Tuning an antibody against an anti-sigma factor antagonist

The surface this antibody covers is mostly helical, with a hydrophobic patch, several charged side chains and short stretches of loop. It belongs to an anti-sigma factor antagonist from Acidobacteriota, and the binder is an Fv, made of paired heavy-chain and light-chain variable domains. All structures and binding effects here are inferred by computation, not observed in experiments.

Target sequence: MLVEFENQGDVCVLRLHGRFATGRDSSYLRAKTDELKSSGSCKVLADFSQVDYIDSTGIGFLIAIYTSILRNPRGRFVLANLNRRVREVLELTRLANVMPIYPSVESAFEALRETQASKQAS

Starting design: VH: EVKLEESGGGLVQAGGSMKLSCVASGFTFSNHLMNWVRQSPEKGLEWVAEILSKQLFYATHYAESVKGRFSISRDDSRSTVYLQMNNLRAEDTGIYYCTRNEIEGGKLNIYWGQGTSVTVSS VL: DIVLTQSPASLAVSPGQRATISCRPSESLSSDGRSLINWFQQKPGQPPKLLIYAASRLASGVPARFTGSGSGTDFSLNIHPMEEDDIAMYFCQQISRYPLTFGGGTKLEIK

Folding the sequences together gives this model.
């Protein structure tokens, strides 16, 4: 289980690796959440291309990031490259309603640049 | 063992109001979707309302047939979900179930209560 | 609203044989593979019980003789081999779009 941060412009990209499973990674994931919070990033893109599986530990990590980022009204948290199994879990829990999912990192970047235009409709 | 117990049903006159409660017990709190679903011989199973977790700001959704008349809410400290029903109609008659979604080991489980009966008389 | 049409309304199947129940949404649920169809079993005097979620995922504690399949506008629940304990009403539900909707149900009997 690895979480790597990569800044690309004003976007913090989270490169996620391995299984987000209960017990093995919870303290590590808490430390990574705290690191992101202290960085002050408000646009975050989570790349799931190397993630096969998610459970309650991984869900808790995503929620912690989401709530931290969305304290800022300009905060944005988007997900990319989910396999079908992981996407199903996020849809079944309704996290997909508040964490937009894109097929690729490129499309997620485009959506982050276009977010201001889509917000006019609300 | 997770248990859901609905209460507050009974006989009510059309145009009246009623509040249902559903108490959850026997399970540790995690990412919880809570729903109300009703069942009648005429309409079968009918989804009524959904409320999301605190982390998702208790977002709510309603069936069109009850929107504006019913209100779902929850009290996590009491492990209870409520359904306030106003301006009741004959077509609201049925057995009302609460349900709770759980993700355990990457799999969905949906817990159902035994239901509480609501009869709306003209 | 997405209407789920179940067929047949009633089905009688001999023990050991295959029972197949259809669920047809009025609109395609997903072109990107997000077919969030649940299947429930309900015995008399009991609440529904989850059998299948996400069209084909087996719920915890459910026997492998229950299988779900399908996509788009055509979903099915398959029971093989049929057992006497499987006498019940069966309902499909879609949770892909609000409002969430159920099928009208299928009564399964032993013949």
């Amino acid at each position: 289980m690895l979480v790597e941060f990569e800044n690309q412009g004003d976007v913090c990209v989270l490169r996620l690796h391995g299984r987000f499973a209960t017990g093995r990674d919870s303290s590590y994931l808490r430390a990574k959440t705290d690191e992101l919070k202290s960085s002050g990033s408000c646009k975050v893109l989570a790349d799931f291309s190397q993630v096969d599986y998610i459970d309650s530990t991984g869900i808790g990590f995503l929620i912690a990031i989401y709530t931290s980022i969305l304290r800022n009204p300009r905060g944005r948290f988007v997900l990319a490259n989910l396999n079908r199994r992981v996407r199903e879990v996020l849809e079944l829990t309704r996290l997909a309603n508040v964490m937009p999912i894109y097929p690729s990192v490129e499309s997620a970047f485009e959506a982050l640049r276009e977010t201001q235009a889509s917000k006019q409709a609300s | 063992e997770v248990k859901l117990e609905e209460s507050g049903g009974g006989l009510v006159q059309a145009g009246g109001s009623m509040k249902l409660s559903c108490v959850a017990s026997g399970f540790t709190f995690s990412n919880h979707l809570m729903n109300w679903v009703r069942q009648s011989p005429e309409k079968g199973l009918e989804w009524v309302a959904e409320i999301l977790s605190k982390q998702l700001f208790y977002a709510t959704h309603y069936a069109e047939s009850v929107k504006g008349r019913f209100s779902i809410s929850r009290d996590d400290s009491r492990s209870t979900v409520y359904l306030q029903m106003n301006n009741l109609r004959a077509e609201d008659t049925g057995i009302y179930y609460c349900t709770r979604n759980e993700i355990e080991g990457g799999k969905l489980n949906i817990y159902w209560g035994q239901g509480t009966s609501v009869t709306v008389s003209s | 609203d997405i209407v789920l049409t179940q067929s047949p309304a009633s089905l009688a199947v001999s023990p050991g044989q295959r029972a197949t129940i259809s669920c047809r949404p009025s609109e395609s649920l997903s072109s990107d593979g997000r077919s969030l169809i649940n299947w429930f079993q309900q015995k008399p005097g009991q609440p529904p019980k989850l059998l299948i979620y996400a069209a084909s995922r087996l719920a915890s504690g459910v026997p492998a003789r229950f299988t779900g399949s399908g996509s788009g506008t055509d979903f099915s629940l398959n029971i093989h081999p049929m057992e006497e304990d499987d006498i019940a009403m069966y309902f499909c539900q879609q949770i892909s779009r609000y409002p969430l909707t159920f099928g009208g149900g299928t009564k399964l009997e032993i013949k």

Residues are numbered sequentially along each chain, not by an antibody scheme. Each mutant is made from, and compared with, the best design so far, called the parent.

1. What happens with histidine in place of heavy-chain Leu56, a CDR-H2 residue resting on the target's Leu95 and Val98? Predicted binding is weaker, and the parent stays. The mutant cannot be placed reliably on the target, so its contacts are unknown, but a polar ring probably suits this greasy patch less well than leucine.

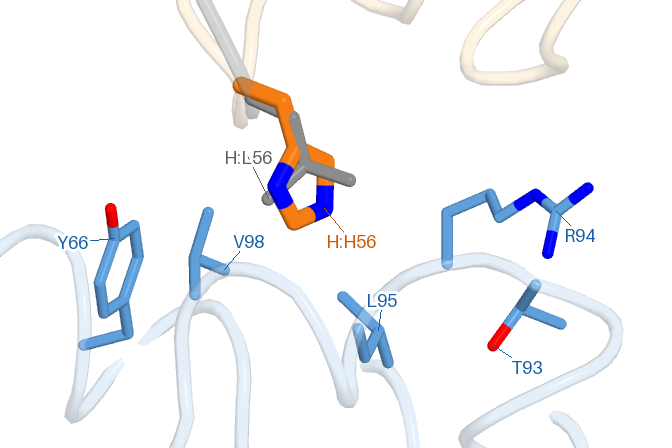
Histidine (orange) in place of heavy-chain Leu56 (gray) is overlaid on the parent's pose, with target residues including Leu95 and Val98 in blue. Dashes in these pictures mark polar contacts in a single prediction; some don't hold up in repeat predictions, and the text doesn't count them.

2. Light-chain Tyr53, in the framework, lies against the target's Leu92. How does arginine fare in its place? Computed binding goes down, and the change is dropped. No dependable structure emerges, though a charged, flexible side chain is plausibly a poorer cover for leucine than an aromatic ring.

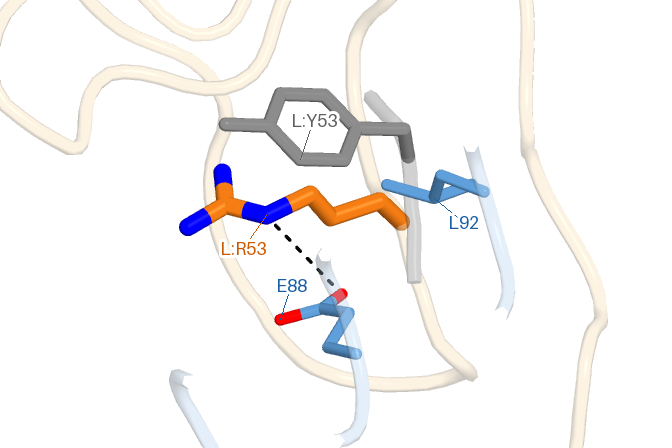
Arginine in place of light-chain Tyr53 is shown with the target's Glu88 and Leu92.

3. What about lysine in place of light-chain Arg57, which forms a salt bridge from CDR-L2 to the target's Glu88? Predicted binding is reduced, so arginine remains. The mutant's pose is uncertain. Since the charge is preserved, arginine's reach or its broad hydrogen-bonding tip may be what matters.

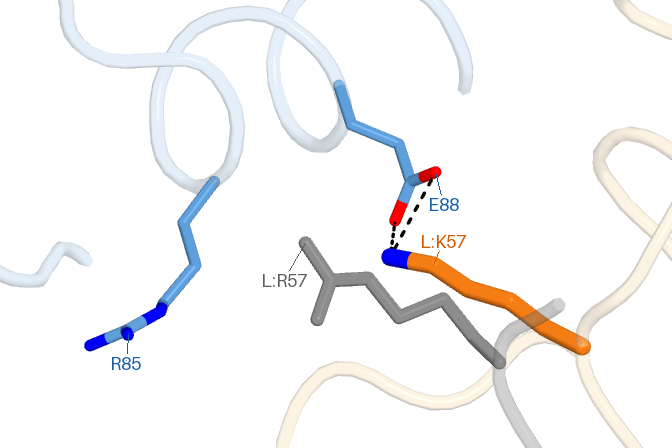
Lysine in place of light-chain Arg57 appears with the target's Arg85 and Glu88.

4. Back beside the target's Leu95 and Val98, what does phenylalanine do in place of heavy-chain Leu56? It weakens predicted binding and is set aside. Its contacts cannot be read with confidence, but the result suggests that this site cares about shape as well as hydrophobicity.

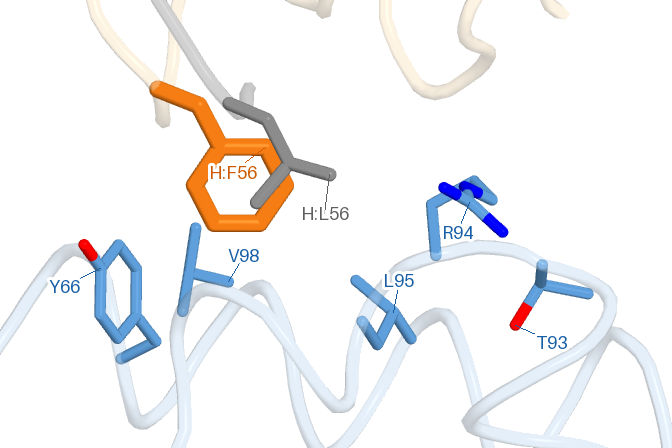
Phenylalanine in place of heavy-chain Leu56 is drawn with the target's Tyr66, Leu95 and Val98.

5. Heavy-chain Asn31, in CDR-H1, only grazes the target's Ile59. What follows from tyrosine in its place? Computed binding goes up, and this mutant becomes the parent. The tyrosine settles against the target's Gly60 and Ile63. Glycine leaves room on a helix face, and the ring probably fills space that asparagine cannot.

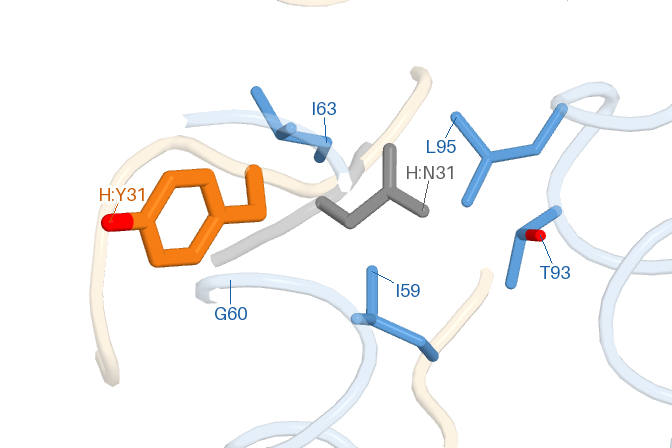
Tyrosine in place of heavy-chain Asn31 is shown with the target's Ile59, Gly60 and Ile63.

6. How does the design respond to arginine in place of light-chain Leu36, a CDR-L1 residue leaning on the target's Glu91? Predicted binding is much weaker, and leucine stays. A salt bridge might seem available, but no trustworthy pose supports one. The position may need a compact, nonpolar side chain despite its acidic neighbour.

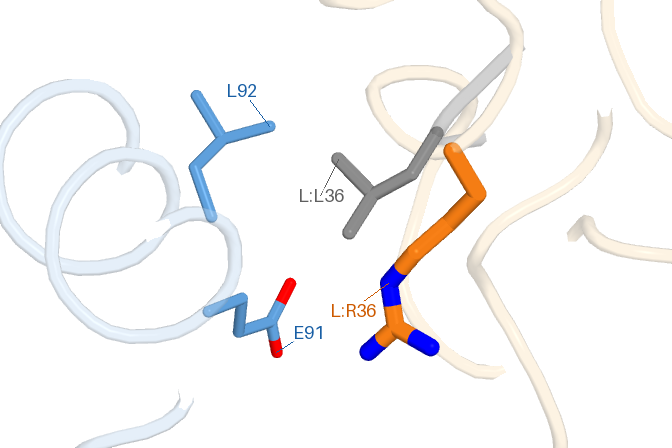
Arginine in place of light-chain Leu36 is overlaid on the parent's pose, with the target's Glu91 and Leu92.

7. In the current parent, heavy-chain Leu56 touches the target's Tyr66 as well as Leu95 and Val98. What does asparagine do in its place? Computed binding goes down sharply, and the parent is kept. The new contacts are unresolved. Asparagine is close to leucine in size but polar, so together with histidine and phenylalanine it suggests a preference for an aliphatic side chain.

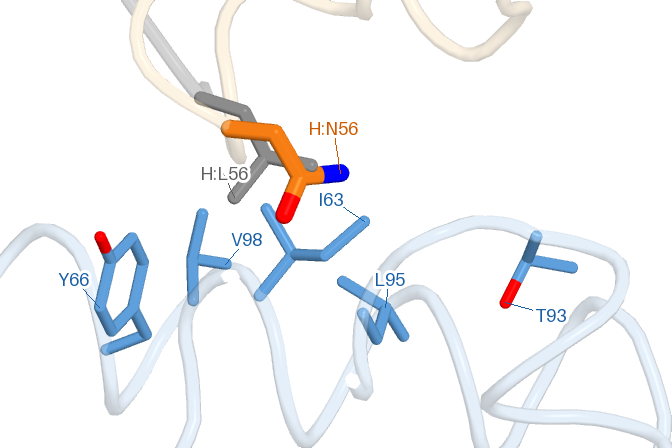
Asparagine in place of heavy-chain Leu56 is overlaid on the parent's pose, with the target's Tyr66, Leu95 and Val98.

8. What comes of aspartate in place of light-chain Leu100, a CDR-L3 residue that just brushes the target's Arg94? Predicted binding is reduced, and the change is discarded. The complex is too uncertain to show any charge pairing. Stripping water from a carboxylate here may cost more than the nearby arginine repays.

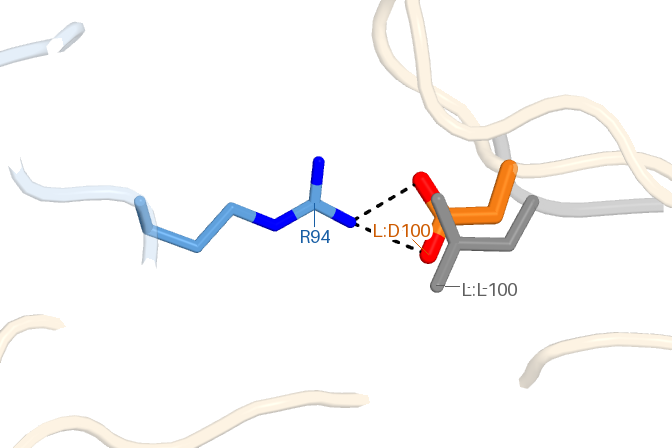
Aspartate in place of light-chain Leu100 appears with the target's Arg94.

9. Light-chain Ile95, also in CDR-L3, hydrogen-bonds through its backbone to the target's Arg94. What if arginine takes its place? Predicted binding is weaker, so isoleucine stays. The new arginine keeps that bond and adds one to the backbone of the target's Leu92, which light-chain Leu36 now also touches. However, it sits near the positive Arg94, light-chain Arg57 comes close to the target's Arg84, and heavy-chain Gly105 and Gly106 lose their backbone bonds to the target's Tyr53. Repulsion and lost bonds probably outweigh the gains.

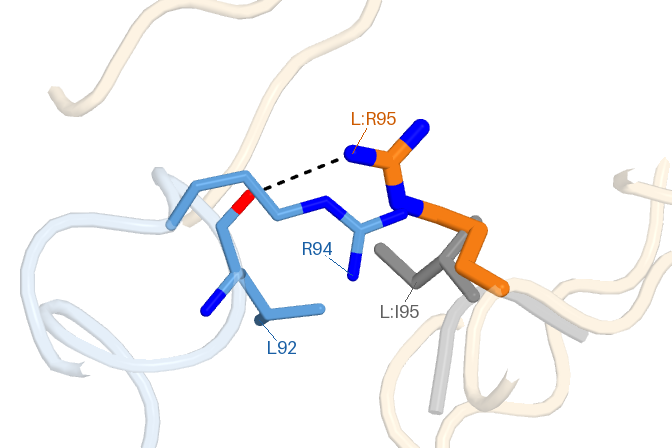
Arginine in place of light-chain Ile95 is drawn with the target's Leu92 and Arg94.

10. Heavy-chain Asn101, in CDR-H3, makes only glancing contact with the target's Leu92. What is the effect of glutamate in its place? Computed binding goes down steeply, and asparagine is retained. With no reliable pose to inspect, one possible reason is the cost of burying a charge beside a hydrophobic residue.

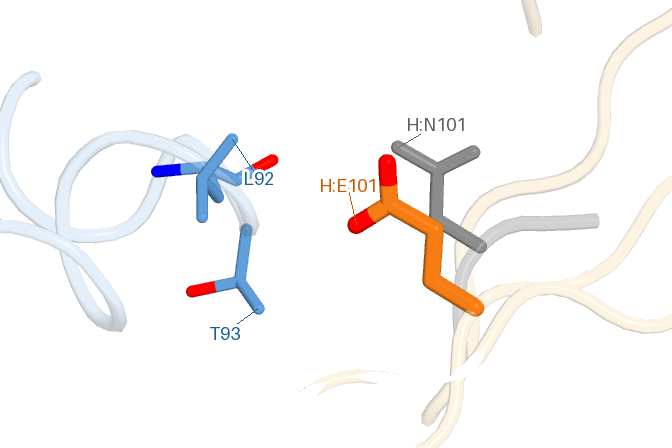
Glutamate in place of heavy-chain Asn101 is shown with the target's Leu92 and Thr93.

11. What about histidine in place of light-chain Arg34, a CDR-L1 residue near the like charge of the target's Arg87? Predicted binding is essentially unchanged, and the parent stays. Histidine rests on the target's Glu88 and hydrogen-bonds to Glu91. Meanwhile heavy-chain Tyr31 reaches the target's Ser56, and light-chain Asp32 forms a salt bridge to its Arg87. These favorable-looking contacts do not explain the flat result.

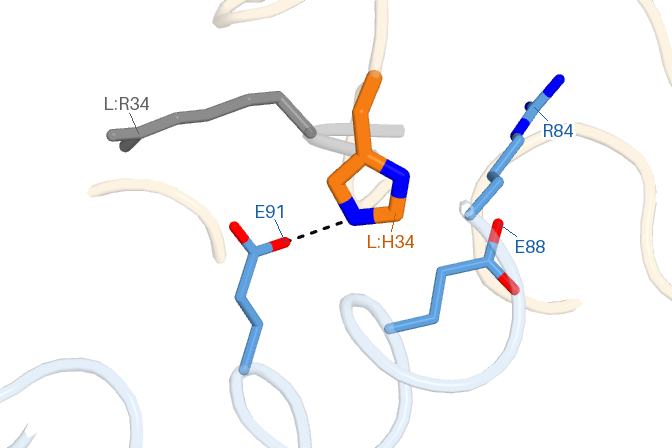
Histidine in place of light-chain Arg34 appears with the target's Arg84, Glu88 and Glu91.

12. Light-chain Tyr98 hydrogen-bonds from CDR-L3 to the target's Arg94. How does tryptophan do in its place? Predicted binding is greatly reduced, so tyrosine remains. Where this mutant sits is unclear, but tryptophan lacks the hydroxyl and its larger ring may crowd the space around Arg94.

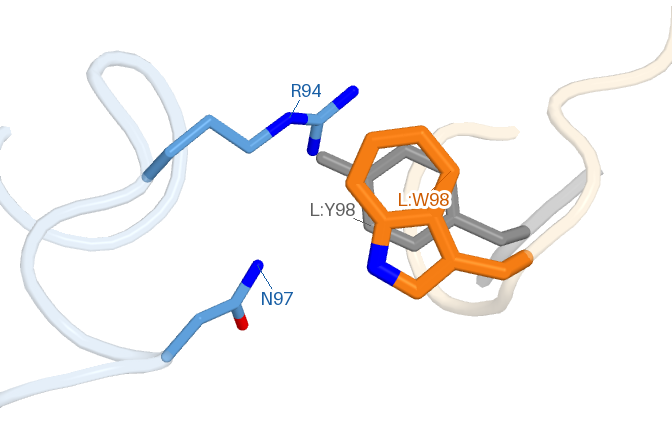
Tryptophan in place of light-chain Tyr98 is drawn with the target's Arg94 and Asn97.

13. Light-chain Asp32, in CDR-L1, pairs with the target's Arg87 in the starting design but has no lasting contact in the current parent. What does glutamate do in its place? Computed binding stays about level, and the change is not kept. Glutamate merely skims Arg87, probably too loosely to matter, while light-chain Arg57 comes near the target's like-charged Arg84.

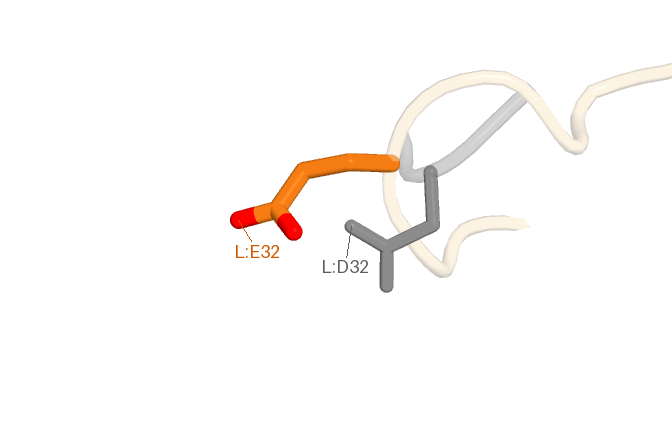
Glutamate in place of light-chain Asp32 is shown with no target residue near enough to draw.

14. What happens with asparagine in place of light-chain Leu100, the residue in faint contact with the target's Arg94? Predicted binding is stronger, and the change joins heavy-chain Tyr31 in the parent. Asparagine hydrogen-bonds to Arg94. Set beside the similarly sized aspartate, it suggests that this site suits a polar partner without a charge.

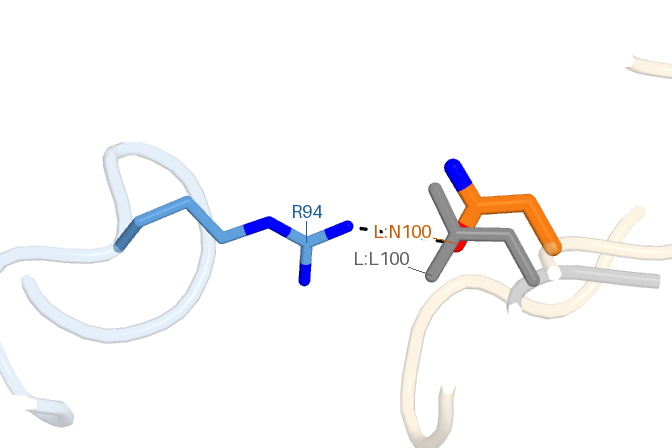
Asparagine in place of light-chain Leu100 appears with the target's Arg94.

15. Heavy-chain Ser30, in CDR-H1, has no consistent contact with the target. What follows from phenylalanine in its place? Predicted binding is improved, making this the new parent. The ring covers the target's Gly60 and Ile63. Heavy-chain Tyr31 gives up Gly60, meets the target's Thr93 and Leu95, and hydrogen-bonds to the Thr93 backbone. The gain likely reflects the neighbouring rings covering more hydrophobic surface together.

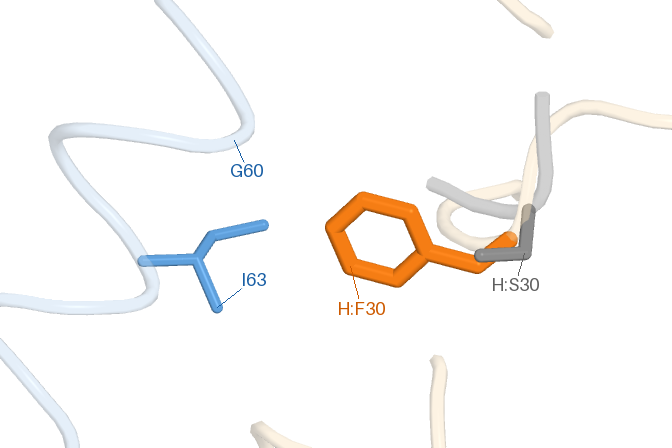
Phenylalanine in place of heavy-chain Ser30 is drawn with the target's Gly60 and Ile63.

16. In this parent, light-chain Asp32 makes a backbone hydrogen bond to the target's Arg87. How does tyrosine fare in its place? Computed binding goes down a long way, and aspartate stays. Tyrosine finds no stable partner on the target. Losing the bond, along with a negative charge near Arg87, may contribute.

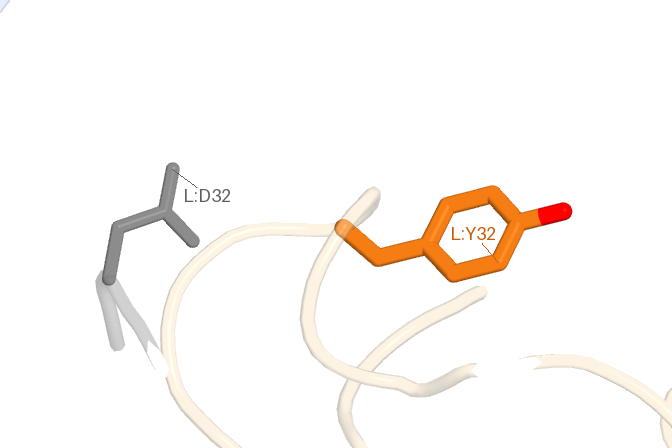
Tyrosine in place of light-chain Asp32 is shown with the parent overlaid on the mutant's pose and no target residue near enough to draw.

The best design is mutant 15, carrying phenylalanine in place of heavy-chain Ser30, tyrosine in place of heavy-chain Asn31 and asparagine in place of light-chain Leu100. Its predicted binding is much stronger than the starting design's, and its interface is modelled with moderate confidence.

Final design: VH: EVKLEESGGGLVQAGGSMKLSCVASGFTFFYHLMNWVRQSPEKGLEWVAEILSKQLFYATHYAESVKGRFSISRDDSRSTVYLQMNNLRAEDTGIYYCTRNEIEGGKLNIYWGQGTSVTVSS VL: DIVLTQSPASLAVSPGQRATISCRPSESLSSDGRSLINWFQQKPGQPPKLLIYAASRLASGVPARFTGSGSGTDFSLNIHPMEEDDIAMYFCQQISRYPNTFGGGTKLEIK

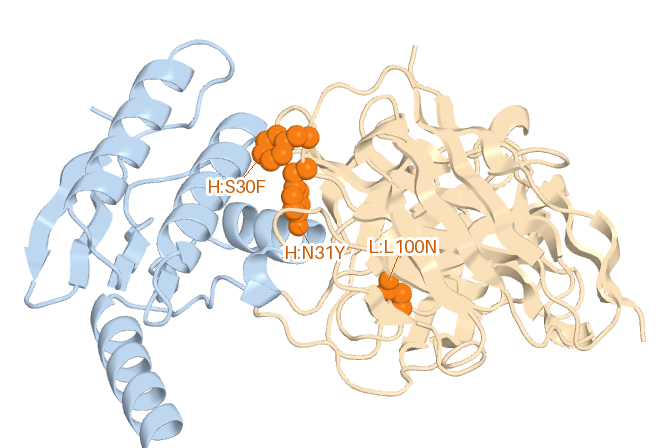
The final complex shows the target in pale blue and the binder in pale orange, with side chains that differ from the start as orange spheres.

On the target's hydrophobic patch, the predictions favor aromatic rings at heavy-chain positions 30 and 31, spread over Ile59, Gly60, Ile63 and Leu95, and leucine at heavy-chain position 56, against Tyr66 and Val98. Around the target's Arg94, which already pairs with heavy-chain Glu50, they favor neutral hydrogen-bonding partners: light-chain Tyr98 and Asn100. Along the target helix from Arg87 to Leu92, they favor keeping light-chain Leu36 and Tyr53 for packing, light-chain Arg57 for its salt bridge, and an acidic residue at light-chain position 32.

They disfavor new charges at light-chain positions 36, 53, 95 and 100 or heavy-chain position 101, even where an opposite charge lies close by. They also count against seemingly conservative swaps at established contacts, such as lysine for arginine, tryptophan for tyrosine or phenylalanine for leucine. The predicted gains come from uncharged side chains at positions that start with little or no contact.